# Binder design against a DUF2442 domain-containing protein from Azospirillum

Target: MRWHDAPPVILTVDGDRIASWPLRFCGIMHPEVRQTSTEPGYPPGFEVYSIETSYDGEHWLSLPDALLTEELYEALARIGVDAETGAQERERSERQPMRGGE

Starting binder: QSITLTFNFKFPDPDDPKKLKSRTKETKFKFKNLTIDLITTFDGDTVYLMATVKNKDGKVLFVVSVESEVKNSKDLKDAIKKLFEAIFKELQQ

Backbone model:
């Protein structure tokens, strides 16, 4: 299971951004189920297991339950699918992983 | 964008602290079921911030406070940042 970066938690007061805390998450990508002549297909999905933030950039703490919403999970799931798909494509296009690690 | 916390209160002018009086603002932080009641008190160059965090039923979950020296608007924003870090740490248990 790998950690993915997400847009940060932003604290805004009277229209001013006063804090930005990084956010990361992990979970499991569910593969696409392809359509057949007899069954509908399903797009790929991502199940989020853990969401963390950091106030100092070094120590990561679970995001409080009070901040967890369905909208957040849905947004992170979309990011997770894109990140896992993009990582797989980069790994395939890098035929020699030892040549600079890019 | 994942999460944006928005609080509506006016910053007192920190350059004129002699005009500052105790100010009370109720700020609603909408993550389903939390309410944050914020009390802001200026006393000279010192700000006292006290947040009472409640559930949807009005039950107090905890109270946190910050005392800080404030000479300008940046110092006030830093004090508010410390307050919310304390709130989030309490929420994480």
């Amino acid at each position: 299971m790998r950690w993915h970066d997400a847009p940060p938690v932003i604290l805004t007061v009277d229209g001013d951004r006063i804090a930005s805390w990084p956010l990361r998450f992990c979970g499991i990508m569910h593969p696409e189920v392809r359509q057949t002549s007899t069954e509908p297909g399903y797009p790929p999905g991502f199940e989020v297991y853990s969401i963390e933030t950091s106030y100092d950039g070094e120590h990561w703490l679970s995001l409080p339950d009070a901040l967890l919403t369905e909208e957040l999970y849905e947004a992170l799931a979309r990011i997770g699918v894109d990140a896992e798909t993009g990582a797989q494509e980069r790994e395939r296009s890098e035929r020699q992983p030892m040549r600079g690690g890019e | 964008q994942s999460i944006t916390l928005t609080f509506n209160f006016k910053f007192p002018d920190p350059d004129d602290p002699k005009k500052l009086k105790s100010r009370t603002k109720e700020t609603k932080f909408k993550f389903k079921n939390l309410t944050i009641d914020l009390i802001t008190t200026f006393d000279g160059d010192t700000v006292y911030l006290m947040a009472t965090v409640k559930n949807k039923d009005g039950k107090v979950l905890f109270v946190v406070s910050v005392e800080s020296e404030v000479k300008n608007s940046k110092d006030l924003k830093d004090a508010i940042k410390k307050l919310f870090e304390a709130i989030f740490k309490e929420l994480q248990q």

All structures and changes in binding described here are computed, and none has been confirmed by measurement.

## Design 1

Q: Binder Thr4 brushes target Ile10 and Thr12, Lys10 hydrogen-bonds through its backbone to target Asp14, and Lys25 has no steady contact. With T4Y, K10E and K25Q, would predicted binding strengthen?

A: No, it would weaken, so the starting binder remains the parent, the best design so far. No reliable pose emerges. A glutamate near target Asp14 might be repelled, but no swap is tested alone.

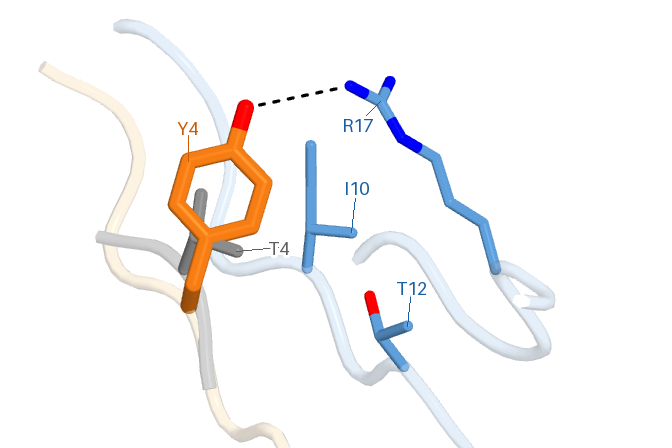
T4Y near target Ile10, Thr12 and Arg17, with the old side chain gray, the new one orange and target residues blue. Only one of the repeated predictions is pictured each time, with dashes for its possible hydrogen bonds; the description keeps to bonds found in a majority of the models.

## Design 2

Q: Binder Lys32, in a loop, grazes target Leu68 and Thr69, and Ile80, in the helix, grazes target Val13. Do K32E and I80M make a better predicted binder?

A: No, a worse one, and the parent stays. The binder's placement is uncertain, and such light original contacts do not explain the loss.

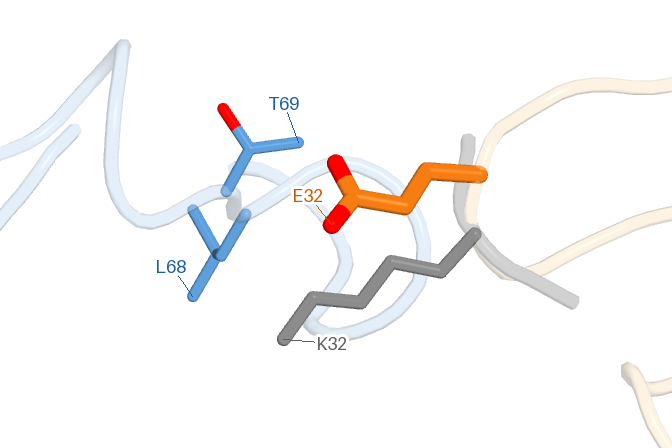
K32E near target Leu68 and Thr69.

## Design 3

Q: In the binder's helix, Phe84 rests on target Leu11, and Phe88 on target Trp21, Tyr55 and Leu67. Rate F84Y with F88K for predicted binding: helps, hurts, or neutral?

A: Hurts, so the parent is kept. The model finds no convincing pose. A hydroxyl and a charge probably suit this hydrophobic surface poorly.

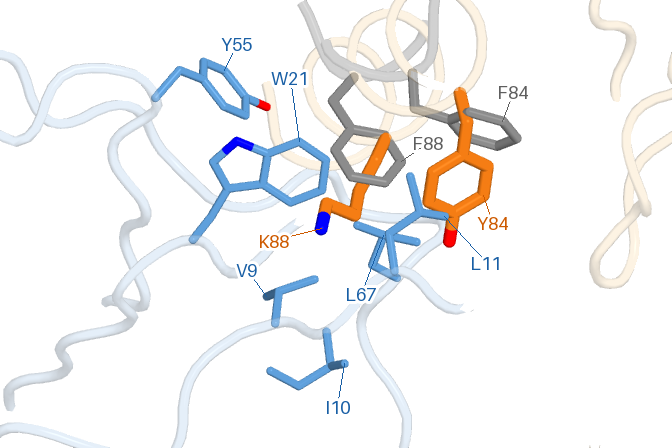
F84Y and F88K, laid onto the parent's pose, near target Leu11, Trp21, Tyr55 and Leu67.

## Design 4

Q: Binder Ser2 skims target Pro7. Gln92, ending the helix, lies against target Leu61, Ser62 and Pro64 and hydrogen-bonds to the Ser62 backbone. With S2P and Q92S, would predicted binding strengthen?

A: Yes, greatly, and this becomes the parent. Binder Pro2 packs against target Pro7, Ser92 keeps the hydrogen bond, and Phe88 reaches target Pro64. Proline may stiffen the terminus while the smaller serine lets the helix settle, but their shares cannot be separated.

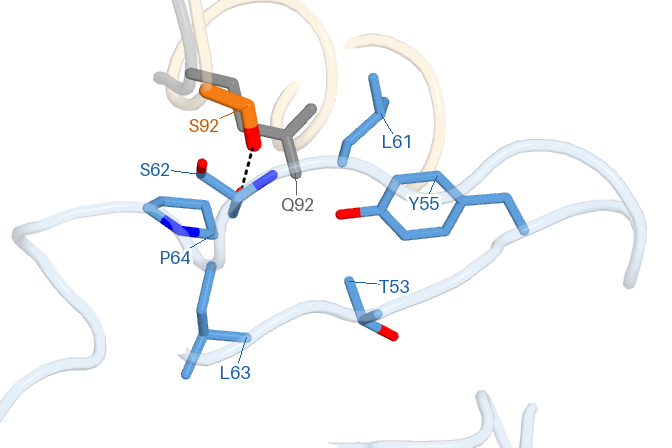
Q92S near target Tyr55, Leu61, Ser62 and Pro64.

## Design 5

Q: Binder Phe7, in the first strand, covers target Leu11 and forms backbone hydrogen bonds with target Thr12 and Asp14. Binder Pro17 has no lasting contact. Do F7L and P17L make a better predicted binder?

A: No, a far worse one, so neither is kept. Binder Leu7 holds target Leu11 and Thr12, but binder residues 7, 9, 10 and 11 lose their bonds to target Asp14. Either swap could have unsettled this stretch, although Leu17 remains clear of the target.

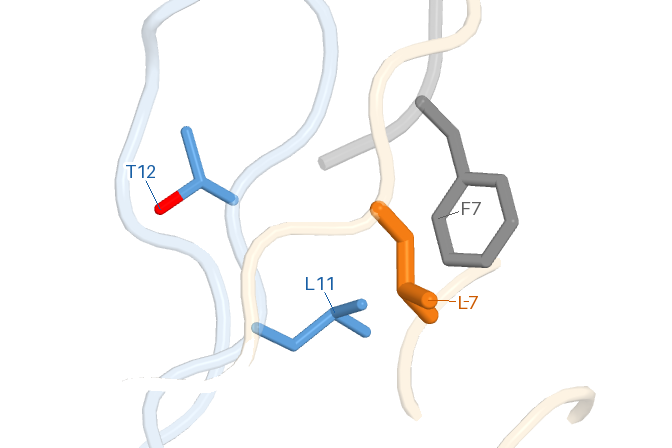
F7L near target Leu11 and Thr12, with the parent laid onto the new pose.

## Design 6

Q: Binder Phe7 sits on target Leu11, Lys89 lies along target Tyr55 and Leu61, and Ser92 bonds to the target's Ser62 backbone. Are F7L, K89L and S92Y predicted to help, hurt, or be neutral?

A: They hurt badly, and the parent stands. No trustworthy pose remains to reveal why, though tyrosine might crowd the helix end.

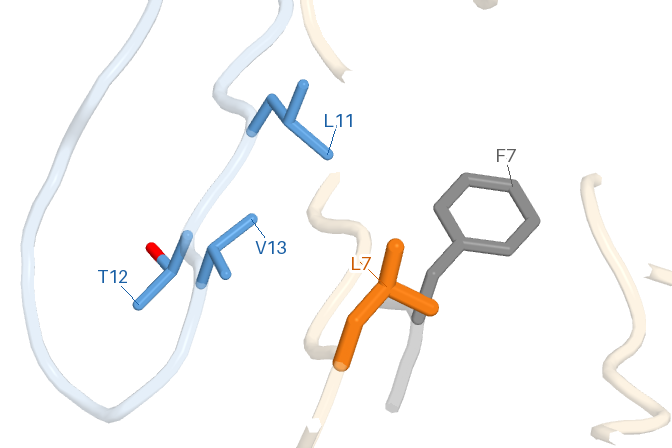
F7L near target Leu11, Thr12 and Val13.

## Design 7

Q: Binder Gln1 hydrogen-bonds to the target's Pro8 backbone, and Phe31, in the second strand, meets target Leu67. With Q1M and F31W, would predicted binding strengthen?

A: No, it would weaken sharply, and both are dropped. Binder Met1 only grazes target Pro7. Trp31 reaches target Ala66 as well as Leu67, but binder Leu5 leaves target Leu11, and binder Lys10 and Phe11 release target Asp14. The larger ring may shift the paired strand.

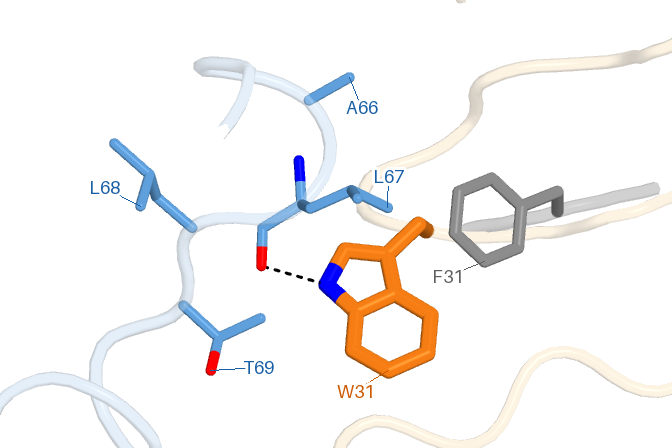
F31W near target Ala66 and Leu67, with the parent laid onto the new pose.

## Design 8

Q: Binder Phe9, in a loop, contacts target Val13 and Asp14. Phe88 nestles among target Trp21, Tyr55, Pro64 and Leu67, while Lys89 meets target Tyr55 and Leu61. Do F9L, F88L and K89Y make a better predicted binder?

A: No, a much worse one, and the parent remains. The model cannot place it with confidence. Removing aromatic rings from separate parts of the interface may cost too much packing.

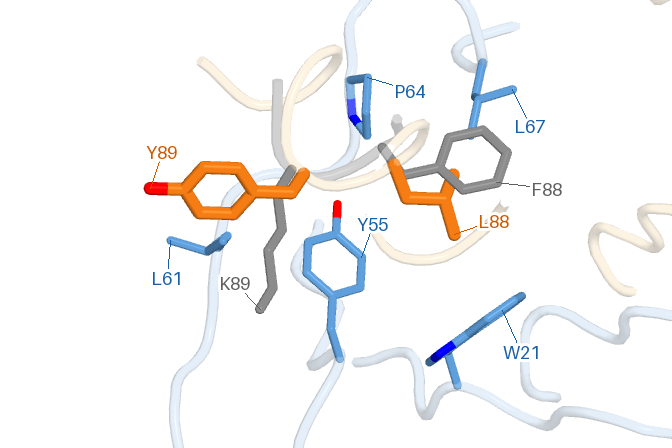
F88L and K89Y near target Trp21, Tyr55, Leu61, Pro64 and Leu67.

## Design 9

Q: Binder Leu5 pairs through its backbone with target Ile10 and Thr12 and packs against target Leu11 and Leu67. Thr6 brushes target Thr12, and Lys32 touches target Ala66. Rate L5V, T6D and K32A for predicted binding: helps, hurts, or neutral?

A: Hurts greatly, so the parent stays. Binder Val5 keeps the pairing but misses target Leu67, and Asp6 adds nothing. Ala32 moves onto target Leu67, and Asn33 gains hydrogen bonds nearby, yet Phe9 loses target Val13. Valine may be too short.

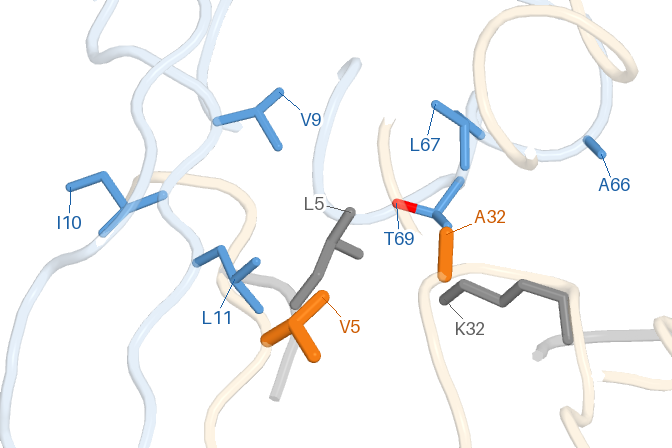
L5V and K32A near target Leu11, Ala66 and Leu67.

## Design 10

Q: Binder Leu5 reaches target Leu11 and Leu67, Glu85 lies on target Trp21 and Tyr55, and Lys89 on target Tyr55 and Leu61. With L5V, E85K and K89Y, would predicted binding strengthen?

A: No, it would fall steeply, leaving the parent in place. Binder Val5 again misses target Leu67. Lys85 bonds to the target's Tyr55 backbone but leaves Trp21, while Tyr89 keeps the old contacts. The repeated decline casts suspicion on valine without isolating it.

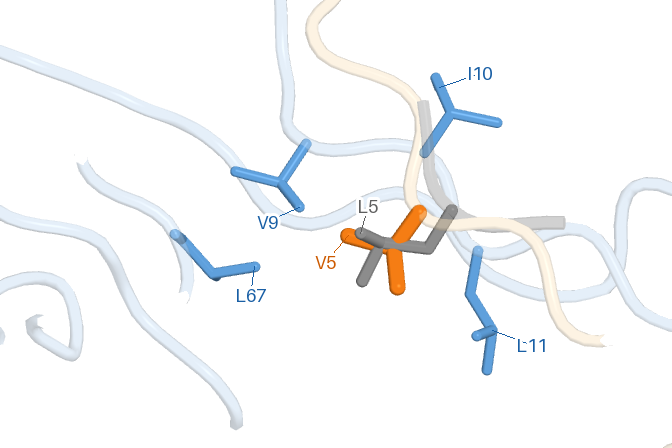
L5V near target Val9, Ile10, Leu11 and Leu67.

## Design 11

Q: Binder Gln1 bonds to the target's Pro8 backbone, Thr4 skims target Ile10 and Thr12, and Lys25 makes no stable contact. Do Q1L, T4E and K25D make a better predicted binder?

A: Yes, they do, and this becomes the parent. Binder Leu1 packs against target Pro7 and Ala75, while Glu4 and Asp25 make little or no contact. Phe84 gains target Val13 and Phe88 a backbone bond to target Tyr55, though Leu5 loses target Leu67, and Lys10 and Phe11 release target Asp14. Leucine's nonpolar packing may explain the gain, but the added negative charge could also contribute.

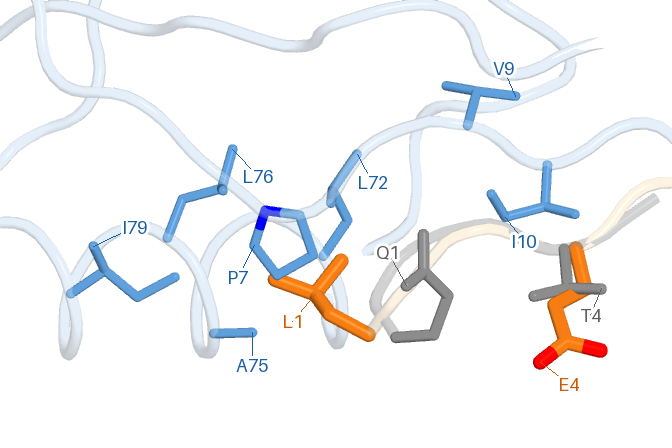
Q1L and T4E near target Pro7, Ile10, Leu72 and Ala75.

## Design 12

Q: Binder Thr27 has no steady partner, Phe88 contacts target Trp21, Tyr55 and Leu67, and Lys89 contacts target Tyr55 and Leu61. Are T27S, F88L and K89I predicted to help, hurt, or be neutral?

A: They hurt, and none is kept. Binder Leu88 trades target Leu67 for Pro64 and loses the backbone bond to Tyr55. Ser27 and Ile89 behave like their predecessors, while Ile80 and Phe84 leave target Val13. Leucine probably fills the pocket less well than an aromatic ring.

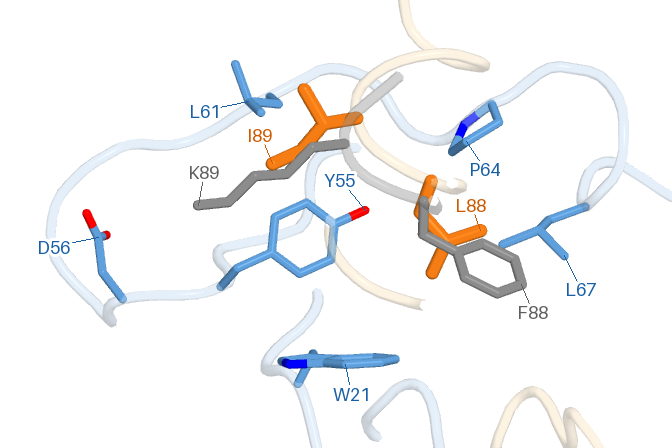
F88L and K89I near target Trp21, Tyr55, Leu61, Pro64 and Leu67.

## Design 13

Q: Binder Leu1 rests on target Pro7 and Ala75, Leu5 on target Val9 and Leu11, and Phe11 just reaches target Asp14. With L1A, L5A and F11Y, would predicted binding strengthen?

A: No, it would weaken greatly, so the parent stands. Binder Ala1 hardly meets target Pro7, and Ala5 keeps only its backbone pairing. Tyr11 gains target Val13 and a hydrogen bond to Asp16, apparently too little to offset the lost leucine packing.

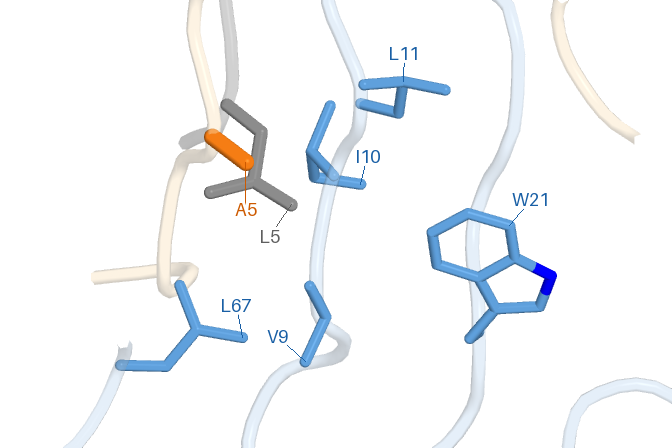
L5A near target Val9, Ile10 and Leu11.

## Design 14

Q: Binder Phe31 presses against target Leu67, and Leu91, late in the helix, against target Pro64. Do F31M and L91F make a better predicted binder?

A: No, a far worse one, and the parent is retained. Binder Met31 only brushes target Ala66 and Leu67, while Phe91 keeps target Pro64. With tryptophan also faring badly, position 31 may need phenylalanine's shape, though neither replacement is tested alone.

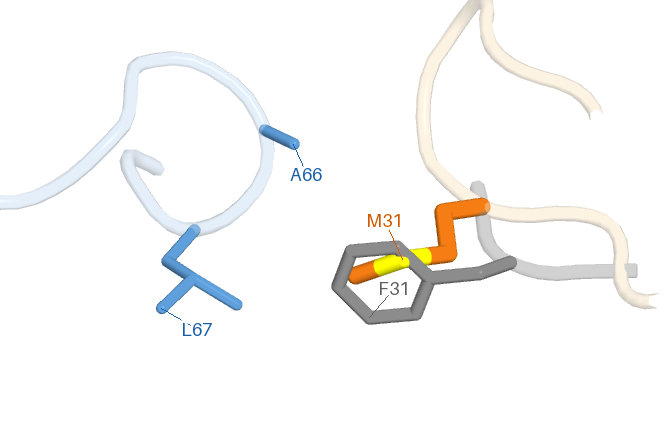
F31M near target Ala66 and Leu67.

## Design 15

Q: Binder Phe7 covers target Leu11 and pairs with Thr12 and Asp14, while Lys89 spans target Tyr55 and Leu61. Rate F7L with K89I for predicted binding: helps, hurts, or neutral?

A: Hurts, so both are dropped. Binder Leu7 keeps its contacts and adds target Val13, but Phe9 loses its bond to target Asp14, and Ile89 loses target Leu61. Every design with F7L declines, hinting that the ring supports the strand and following loop.

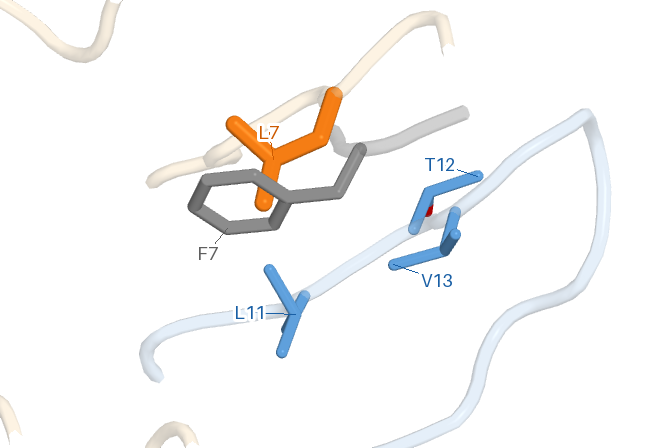
F7L near target Leu11, Thr12 and Val13.

## Design 16

Q: Binder Thr6 grazes target Thr12, Glu26 has no lasting contact, and Lys89 lies along target Tyr55 and Leu61. With T6S, E26K and K89I, would predicted binding strengthen?

A: No, it would stay about the same, and the parent is kept. Each new residue's contacts match the old one's. Position 89 apparently can do without its charge, which points toward the other swaps in designs 12 and 15.

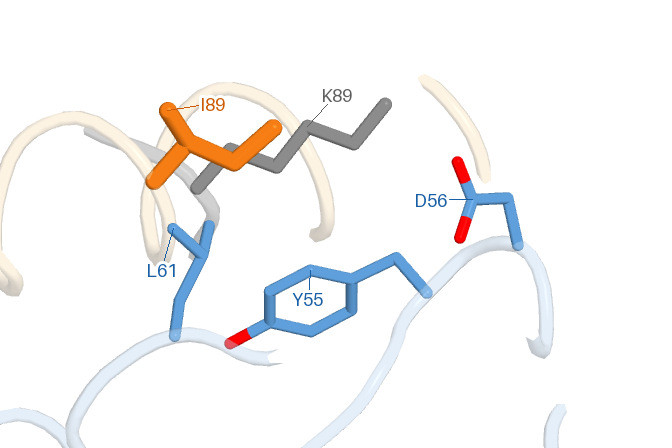
K89I near target Tyr55, Asp56 and Leu61.

## Design 17

Q: Binder Leu1 touches target Pro7 and Ala75, Phe9 packs against target Val13 and bonds to Asp14, and Phe11 skims that aspartate. Do L1N, F9L and F11I make a better predicted binder?

A: No, a worse one, so the parent stays. Binder Leu9 keeps its contacts and Ile11 gains a backbone bond to target Asp14, but polar Asn1 only grazes target Pro7. Lost packing at the terminus is a plausible cause.

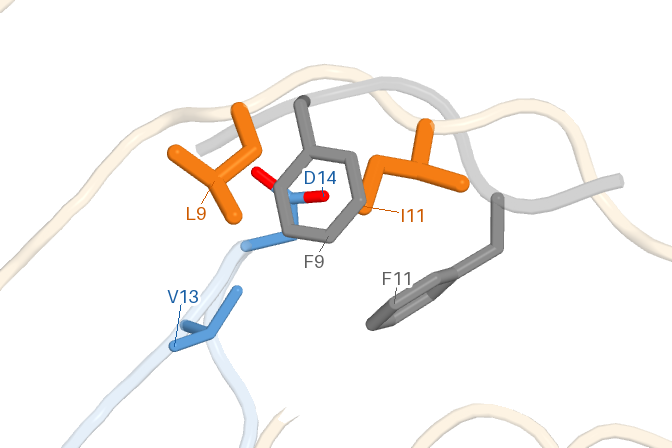
F9L and F11I near target Val13 and Asp14.

## What this target wants

The best overall is design 11, which carries Q1L, S2P, T4E, K25D and Q92S. It has a confidently modelled interface and is predicted to bind far better than the starting binder.

Final binder: LPIELTFNFKFPDPDDPKKLKSRTDETKFKFKNLTIDLITTFDGDTVYLMATVKNKDGKVLFVVSVESEVKNSKDLKDAIKKLFEAIFKELSQ

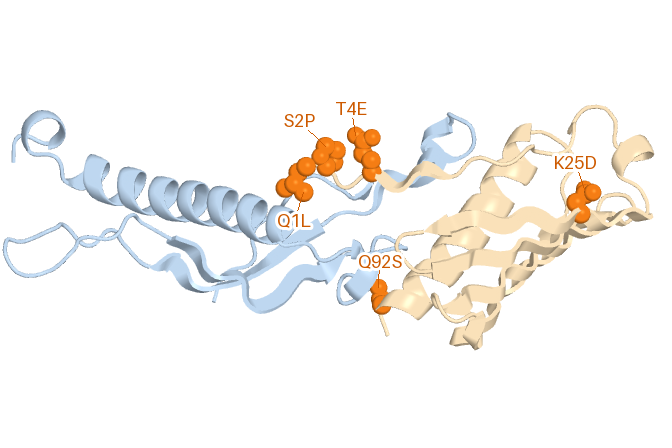
The final complex, with the target pale blue, the binder pale orange and the side chains that differ from the start as orange spheres.

The predictions favor a binder strand that pairs with target Ile10, Thr12 and Asp14, with binder Ile3, Leu5, Phe7 and Phe9 covering target Val9, Leu11 and Val13. At the binder's terminus, they favor nonpolar Leu1 and Pro2 against target Pro7. Across the interface, they favor binder Phe31 on target Leu67.

Along the binder's helix, the favored pattern is Phe84 on target Leu11 and Val13, aromatic Phe88 among target Trp21, Tyr55 and Leu67, and a small, polar Ser92 bonding to target Tyr55 and Ser62. Binder Lys77 forms a salt bridge with target Asp16, although its importance is untested. Position 89 appears to accept either lysine or isoleucine.

Since every swap comes with others, these preferences are inferences. The predictions argue against shortening binder Leu1 or Leu5, replacing the rings at 7, 9, 31 or 88, and putting polar groups at 84 and 88. They favor keeping close hydrophobic packing, even over gaining a hydrogen bond elsewhere.